# Substitutions in an antibody Fv against a yeast TPR protein

The target is the TPR repeat-containing protein associated with Hsp90, from Saccharomyces cerevisiae. The site is a helical surface where aromatic and aliphatic side chains lie among charged and polar ones.

Target sequence: SQFEKQKEQGNSLFKQGLYREAVHCYDQLITAQPQNPVGYSNKAMALIKLGEYTQAIQMCQQGLRYTSTAEHVAIRSKLQYRLELAQGAVGSVQIPVVEVDELPEGYDRS

Starting antibody Fv: VH: EVTLKESGPALVKPTQTLTLTCTFSGFSLSTSGIGVGWIRQPPGKALEWLANIWWNDEKYYNPSLKNRLTISKDTSKNQVVLTMTNMDPVDTATYYCARIRRRSFDVWGQGTMVTVSS VL: DIQMTQSPSSLSASVGDRVTITCLASEDIDLMLAWYQQKPGKAPKLLIYAADMLQSGVPSRFSGSGSGTDYTLTISSLQPEDFATYYCQQVYSASTTFGGGTKVEIK

Structure prediction before any mutation:
């Protein structure tokens, strides 16, 4: 599909170390499917590599809003991991952590 | 300051059940993303992962040992308990508990040596 | 199960040497790799998380690199306190695994 092609293109750029270009591809995933957490997760990791930790935190928090179903357990775990990476990399600067307690366990939003 | 300490018997006979308690302080196991894991190391050998328990009570076990292992937590007591059944002399090892943060064991207990012998 | 093959199993080096330790995963682990140092009689200590991120308090002579299945720990200038055994760990799977270890000895 077009979504999968864009994802694979972004991942290829990411592996080449072309993180800004990868972010651009992942932005297209988010635009195409704004409720699909995959785009947010991939963009967050590219932002971490760019040292843009505040934006990475925001992407993880946005992506976590779309992980309330049982089908999303694996991607939720990945988003939580990437959120923790970005928070740890900020160093001495305190950034408020927006936990997923705004999104109750179970379902779901429209 | 984050600390963890293992407690349990130093000597266990073959076929007996080992129960180890990890008592920790300086963090809460109810915090999102936090876990506690158990790792063992036979004398002179490599580290071997045993089990993890996460803040949300998800539990994962080493597949080679999963029928022998049970992990549980008591968040109010800051404790994690590992039970390992049917002990054998090959299970002689130092047993560690460690905090999991960012999927990595970032703080370890000092370890407790468990000898399995007749 | 994801198998972690660590090499070499042991090495001898002098103070000041550049030391490289390799960890090979049986499948792509997406940078989800940690490195640990263990001195004799002591518990392991986390050095590197997420393949290349230095844990707080770890000297900058330690660095991690790699992607996909191939990962490397480098000590840029070996110090006397660095003689230890080093382990990698994949944290991609919930069923995590350690490498077999690399013992770094003084020449």
């Amino acid at each position: 599909s077009q979504f999968e092609k864009q994802k694979e293109q972004g991942n290829s750029l990411f592996k080449q170390g072309l993180y800004r270009e990868a972010v651009h591809c992942y932005d297209q995933l988010i635009t195409a499917q704004p409720q699909n957490p995959v785009g947010y997760s991939n963009k967050a990791m590219a932002l971490i590599k760019l040292g843009e930790y505040t934006q990475a935190i925001q992407m993880c928090q946005q992506g976590l809003r779309y992980t309330s179903t049982a089908e999303h357990v694996a991607i939720r775990s990945k988003l939580q991991y990437r959120l923790e990476l970005a928070q740890g990399a900020v160093g001495s600067v305190q950034i408020p952590v927006v936990e997923v307690d705004e999104l109750p366990e179970g379902y779901d939003r429209s | 300051e984050v600390t963890l300490k293992e407690s349990g018997p130093a000597l266990v006979k073959p076929t007996q059940t080992l129960t180890l308690t990890c008592t920790f302080s300086g963090f809460s196991l109810s915090t999102s993303g936090i876990g506690v894991g158990w790792i063992r190391q036979p004398p002179g050998k490599a580290l071997e992962w045993l089990a993890n328990i996460w803040w949300n009570d998800e539990k994962y076990y080493n597949p080679s040992l999963k029928n022998r292992l049970t992990i549980s937590k008591d968040t109010s007591k800051n404790q994690v308990v590992l039970t390992m059944t049917n002990m054998d002399p090959v299970d002689t090892a130092t047993y560690y508990c460690a905090r999991i943060r960012r999927r990595s064991f970032d703080v370890w207990g000092q370890g407790t040596m468990v000898t399995v012998s007749s | 199960d994801i198998q972690m093959t660590q090499s070499p199993s042991s090495l001898s080096a002098s103070v000041g040497d550049r030391v490289t330790i390799t960890c090979l995963a049986s499948e792509d682990i997406d940078l989800m790799l940690a490195w640990y140092q263990q001195k004799p009689g002591k518990a392991p200590k986390l050095l590197i998380y997420a393949a290349d991120m230095l844990q707080s308090g770890v000297p900058s002579r330690f660095s991690g690199s790699g992607s996909g299945t191939d990962y490397t720990l480098t000590i840029s200038s070996l110090q006397p306190e660095d003689f230890a055994t080093y382990y990698c760990q994949q944290v991609y799977s919930a069923s995590t695994t350690f490498g077999g270890g690399t013992k770094v000895e003084i020449k």

Every structure and outcome here is computed, not measured in an assay. Antibody residues are labelled heavy or light and numbered sequentially along each chain. Each mutant is built on, and compared with, the current lead.

At the start, heavy R102 in CDR-H3 lies against target E84 and L85, while heavy R103 hydrogen-bonds to target S77 and rests on Y81. The light chain covers target F14, M45, Y81 and L85, and its aspartates pair with target K15, K49, K78 and R82.

## Mutant 1: heavy W55H and R101N

Introducing heavy W55H and R101N is predicted to leave binding about the same. Heavy position 55, in CDR-H2, has no steady contact in either form, and heavy N101 in CDR-H3 gives up only a glancing touch on target E84. The pose shifts, and light S56 and G57 gain hydrogen bonds to target E99 without net benefit. The starting design remains the current lead.

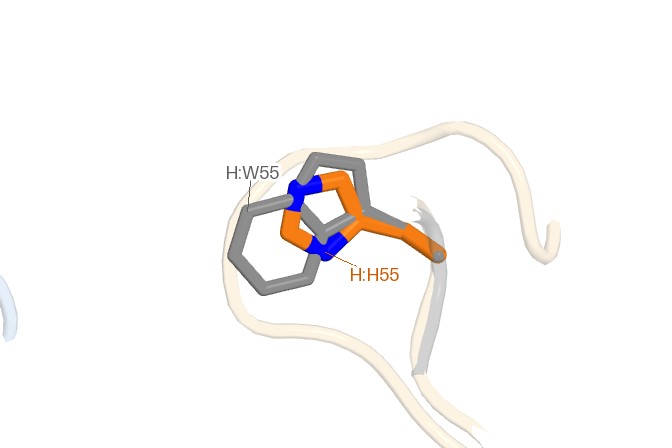
Heavy W55H, with the old binder laid onto the new pose, the old side chain gray and the new orange; target residues, blue in close-ups, are too distant to draw here. Throughout, dashed lines are the polar contacts of just the one model drawn; some don't hold up in repeat predictions, and the text doesn't count them.

## Mutant 2: heavy I100T

The predicted outcome of heavy I100T is a gain in binding. Neither side chain steadily touches the target, so direct contacts do not explain it. The pose shifts, perhaps because the smaller, more polar threonine changes how CDR-H3 sits. This mutant becomes the current lead.

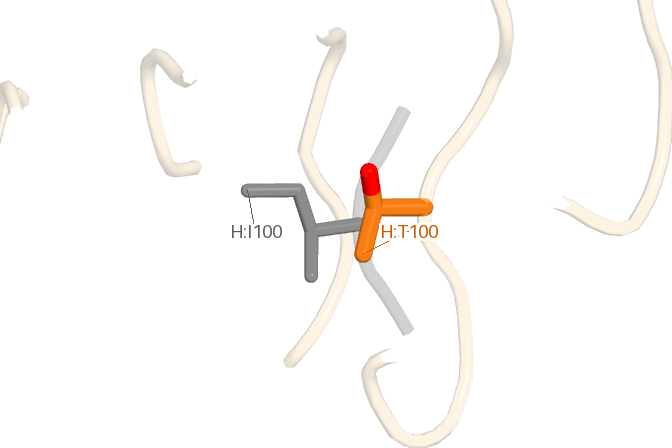
Heavy I100T, with no target residue near enough to draw.

## Mutant 3: heavy R102P

The heavy R102P variant is expected to bind worse. Proline keeps arginine's contacts with target E84 and L85 and adds Y81. Light D30 and M53 gain packing against target K78 and I48, respectively, but light L31 leaves target F14. This exchange offers no clear cause for the decline, and the substitution is dropped.

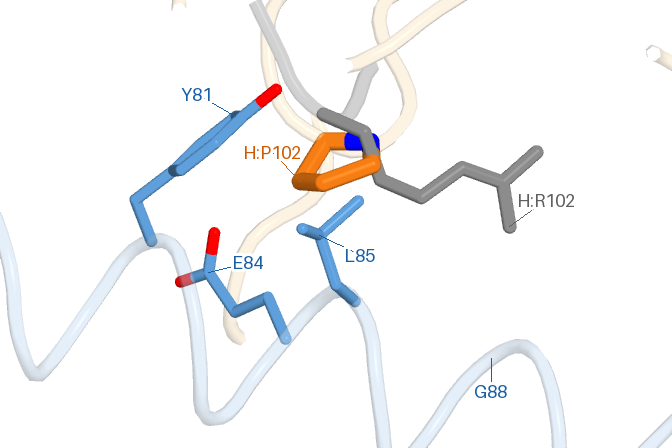
Heavy R102P beside target Y81, E84, L85 and G88.

## Mutant 4: heavy R103I and light M32R

Per the model, heavy R103I with light M32R greatly lowers affinity. Isoleucine lies against target Y81, E84 and L85 but cannot make arginine's hydrogen bonds to the side chain and backbone of target S77. Light R32, in CDR-L1, bonds to that serine instead and keeps methionine's packing partners.

Light D30 also loses its salt bridge to target K78, while heavy R102 gains one to target E84 and leaves L85. The lost polar contacts may matter most, but the pair does not isolate either substitution. Neither is kept.

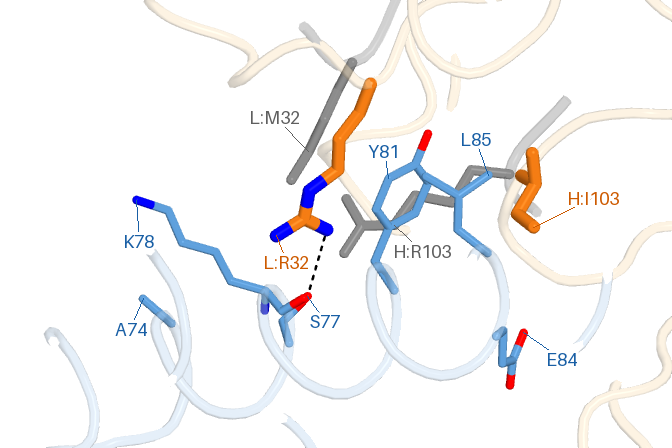
Heavy R103I and light M32R among target S77, K78, Y81, E84 and L85.

## Mutant 5: heavy R102K

Introducing heavy R102K is predicted to lower binding. Lysine preserves the charge and the packing against target E84 and L85, and its backbone bonds to that glutamate. The pose shifts, however: heavy S32, W54 and W55 reach target residues D101 through L103, while light M32 leaves target K78. Even a conservative swap can rearrange an interface. The current lead stands.

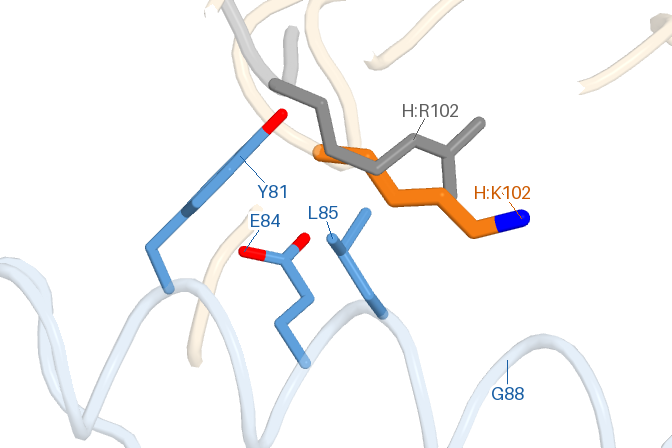
Heavy R102K beside target Y81, E84, L85 and G88.

## Mutant 6: heavy S32F and light A94P

The computed outcome of heavy S32F with light A94P is a slight gain in binding. In CDR-H1, serine has no steady contact, whereas the larger phenylalanine reaches target Q80, L83 and E84. Light position 94, in CDR-L3, has no steady contact either way. The added packing is a plausible cause, though the pose shifts and the proline may contribute. Both are carried forward.

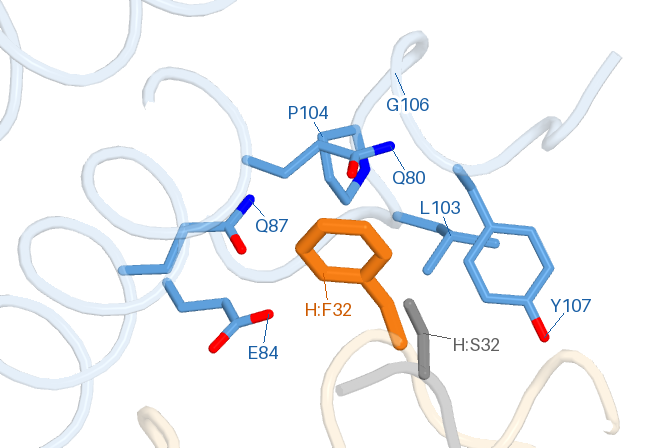
Heavy S32F with nearby target residues, including Q80, E84 and Q87.

## Mutant 7: heavy W54N and W55Y

The variant with heavy W54N and W55Y is expected to bind better. Neither CDR-H2 position holds a steady contact before or after, and heavy F32 loses target Q80, so the contacts leave the gain unexplained. Replacing two bulky tryptophans may permit the accompanying shift in pose. Both substitutions join the current lead.

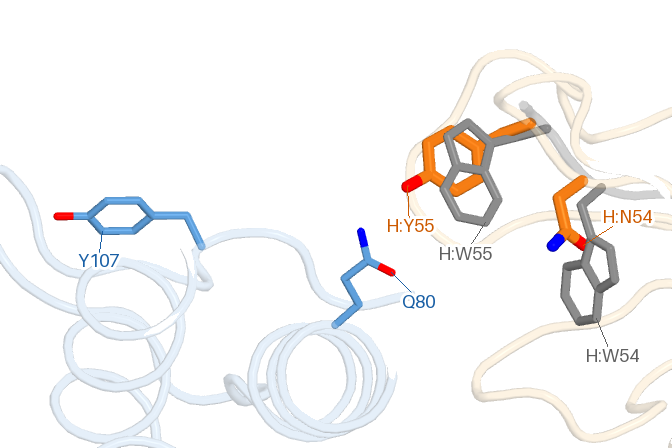
Heavy W54N and W55Y near target Q80 and Y107.

## Mutant 8: heavy Y55T and light M53F

Per the model, heavy Y55T with light M53F slightly lowers affinity. In CDR-L2, methionine only grazes target M45 and I48, while phenylalanine settles against I48. Heavy position 55 still lacks a steady partner, and the heavy R102 backbone gains a hydrogen bond to target E84. These added contacts do not account for the dip. Neither substitution is kept.

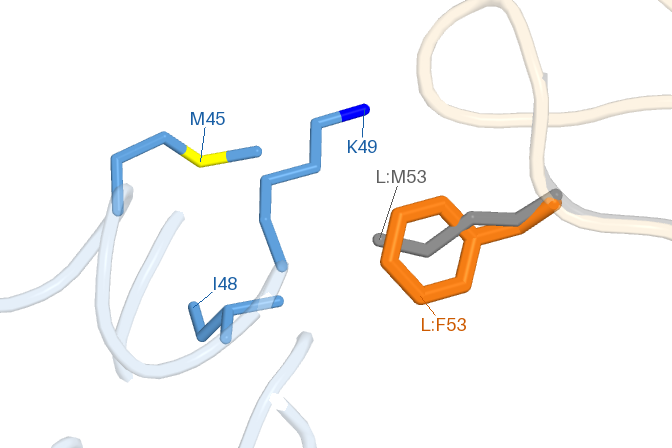
Light M53F beside target M45, I48 and K49.

## Mutant 9: heavy R102P

Introducing heavy R102P into the current lead is predicted to raise binding. As in mutant 3, proline adds target Y81 to the contacts with E84 and L85. This time the pose shifts and heavy Y55 hydrogen-bonds to target Q80 and E84. Light D30 gains packing against target K78, and light A50 leaves target L85.

Mutant 3 lacks this tyrosine, along with the other substitutions from mutants 6 and 7. Proline's restricted backbone may therefore help only when the surrounding loops can take advantage of it. The substitution is carried forward.

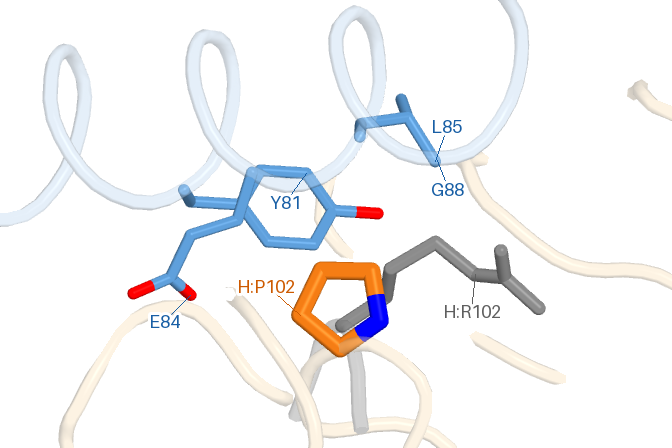
Heavy R102P beside target Y81, E84, L85 and G88.

## Mutant 10: heavy R103Y and light L31I

The predicted outcome of heavy R103Y with light L31I is a large loss of binding. In the current lead, the arginine holds target S77 and Y81, and the CDR-L1 leucine touches target F14. The mutant cannot be placed reliably, so its contacts are unknown. Losing the arginine is a plausible but unisolated cause. Both substitutions are dropped.

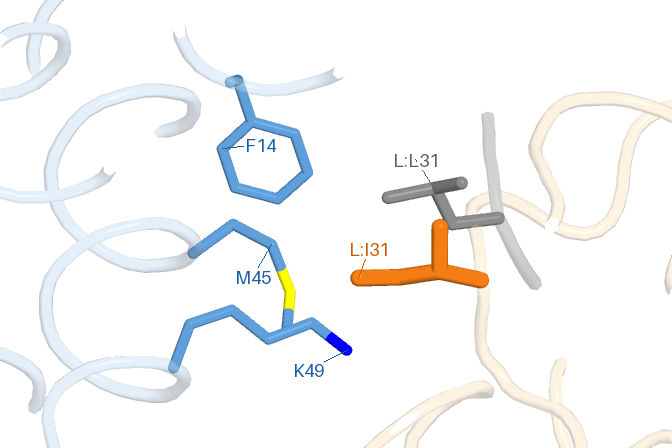
Light L31I with target F14, M45 and K49.

## Mutant 11: heavy Y55R and light M53E

The variant with heavy Y55R and light M53E is expected to bind worse. Heavy R55 trades hydrogen bonds to target Q80 and E84 for salt bridges to target D101 and E102, and heavy F32 picks up target V100 and D101. Light E53 trades packing against target I48 for a salt bridge to K49. Charged groups must shed water to pair, and these bridges may not repay that cost and the lost contacts. The current lead stands.

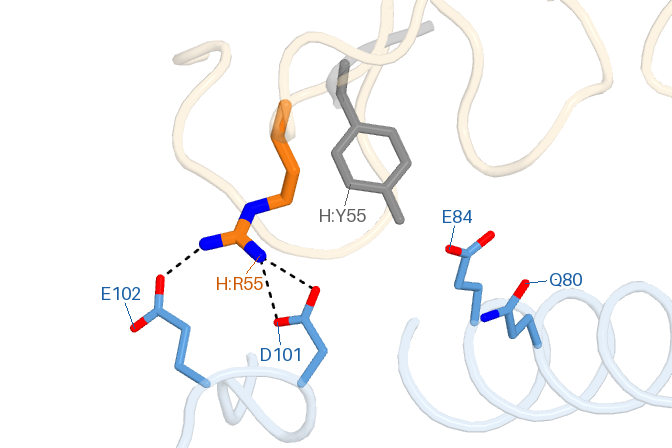
Heavy Y55R with target Q80, E84, D101 and E102.

## Mutant 12: heavy R103K

Per the model, heavy R103K sharply lowers affinity. Lysine keeps the positive charge and the contact with target Y81 but loses the hydrogen bonds to target S77. Elsewhere, light L31 gains target M45 and light D30 loses packing against target K78. This single substitution suggests that charge is not enough, and that arginine's flat guanidinium group, with its several donors, is what suits the site. Arginine stays.

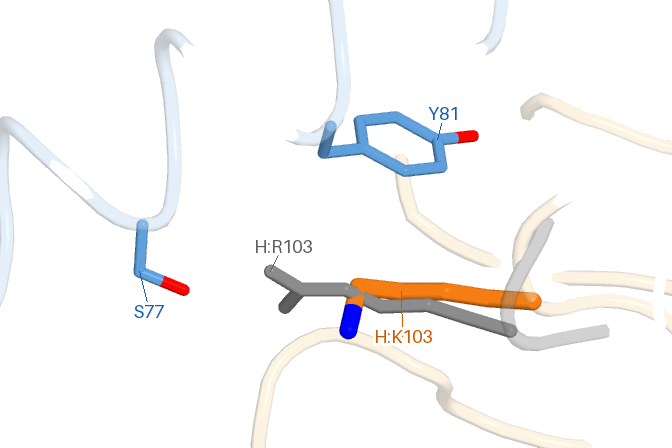
Heavy R103K beside target S77 and Y81.

## Mutant 13: heavy R103L

Introducing heavy R103L is predicted to lower binding greatly. No trustworthy pose emerges, but leucine's side chain cannot hydrogen-bond to target S77, which fits the other replacements here. The current lead is unchanged.

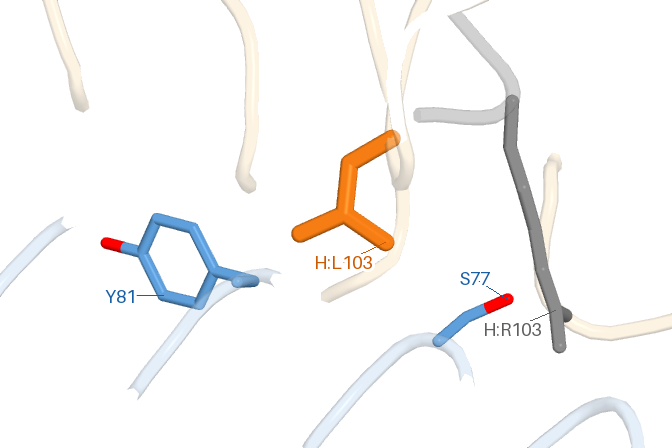
Heavy R103L near target S77 and Y81, with the old binder laid onto the new pose.

## Mutant 14: heavy P102I

The computed outcome of heavy P102I is no real change in binding. Isoleucine keeps target Y81 and L85 but loses E84, and heavy Y55 loses its hydrogen bonds. New ones, from heavy R101 to the target G88 backbone and from light Y49 to target R109, may compensate. Proline stays.

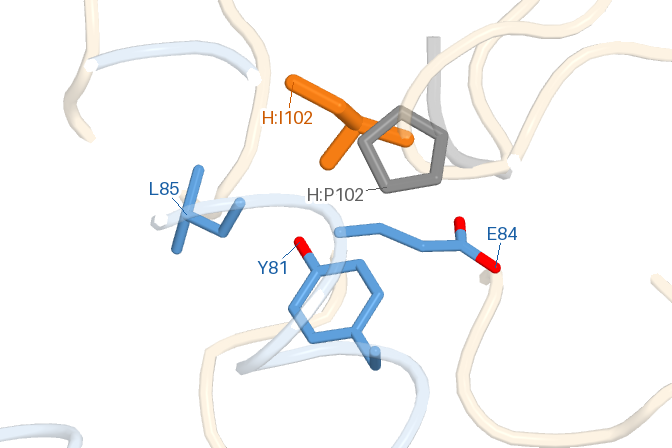
Heavy P102I beside target Y81, E84 and L85.

## The final design

The best design is mutant 9, carrying heavy S32F, W54N, W55Y, I100T and R102P with light A94P. It is predicted to bind far better than the start, and its interface is modelled with confidence.

Final sequence: VH: EVTLKESGPALVKPTQTLTLTCTFSGFSLSTFGIGVGWIRQPPGKALEWLANINYNDEKYYNPSLKNRLTISKDTSKNQVVLTMTNMDPVDTATYYCARTRPRSFDVWGQGTMVTVSS VL: DIQMTQSPSSLSASVGDRVTITCLASEDIDLMLAWYQQKPGKAPKLLIYAADMLQSGVPSRFSGSGSGTDYTLTISSLQPEDFATYYCQQVYSPSTTFGGGTKVEIK

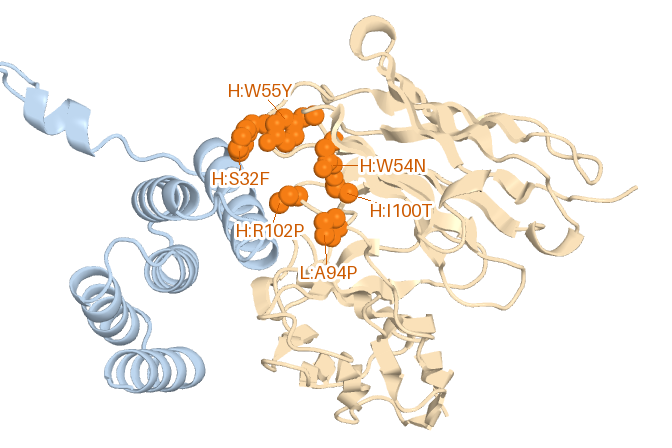
The final complex, with the target pale blue, the binder pale orange and side chains that differ from the start as orange spheres.

## What this target wants from a binder

The predictions most clearly favor arginine at heavy 103, bonded to target S77 and resting on Y81. Every mutant that replaces it fares far worse, even with lysine.

Nearby, they favor a nonpolar residue at heavy 102, proline or isoleucine, against target Y81 and L85, though proline helps only after other loops change. The favored arrangement also has an aromatic heavy F32 against target L83, E84 and Q87, and a hydrogen-bonding heavy Y55 at target Q80 and E84, although neither is tested alone.

On the light chain, the favored design keeps acidic D30 and D52 facing target lysines and arginine (K78 and R82 for the first, K49 for the second). Light L31, M32, Y49 and M53 supply hydrophobic cover for target F14, Y81, L85 and I48, respectively.

The predictions argue against swapping heavy Y55 and light M53 together for charged residues, against judging a mutant by added contacts alone, and against assuming that a substitution behaves alike in every background.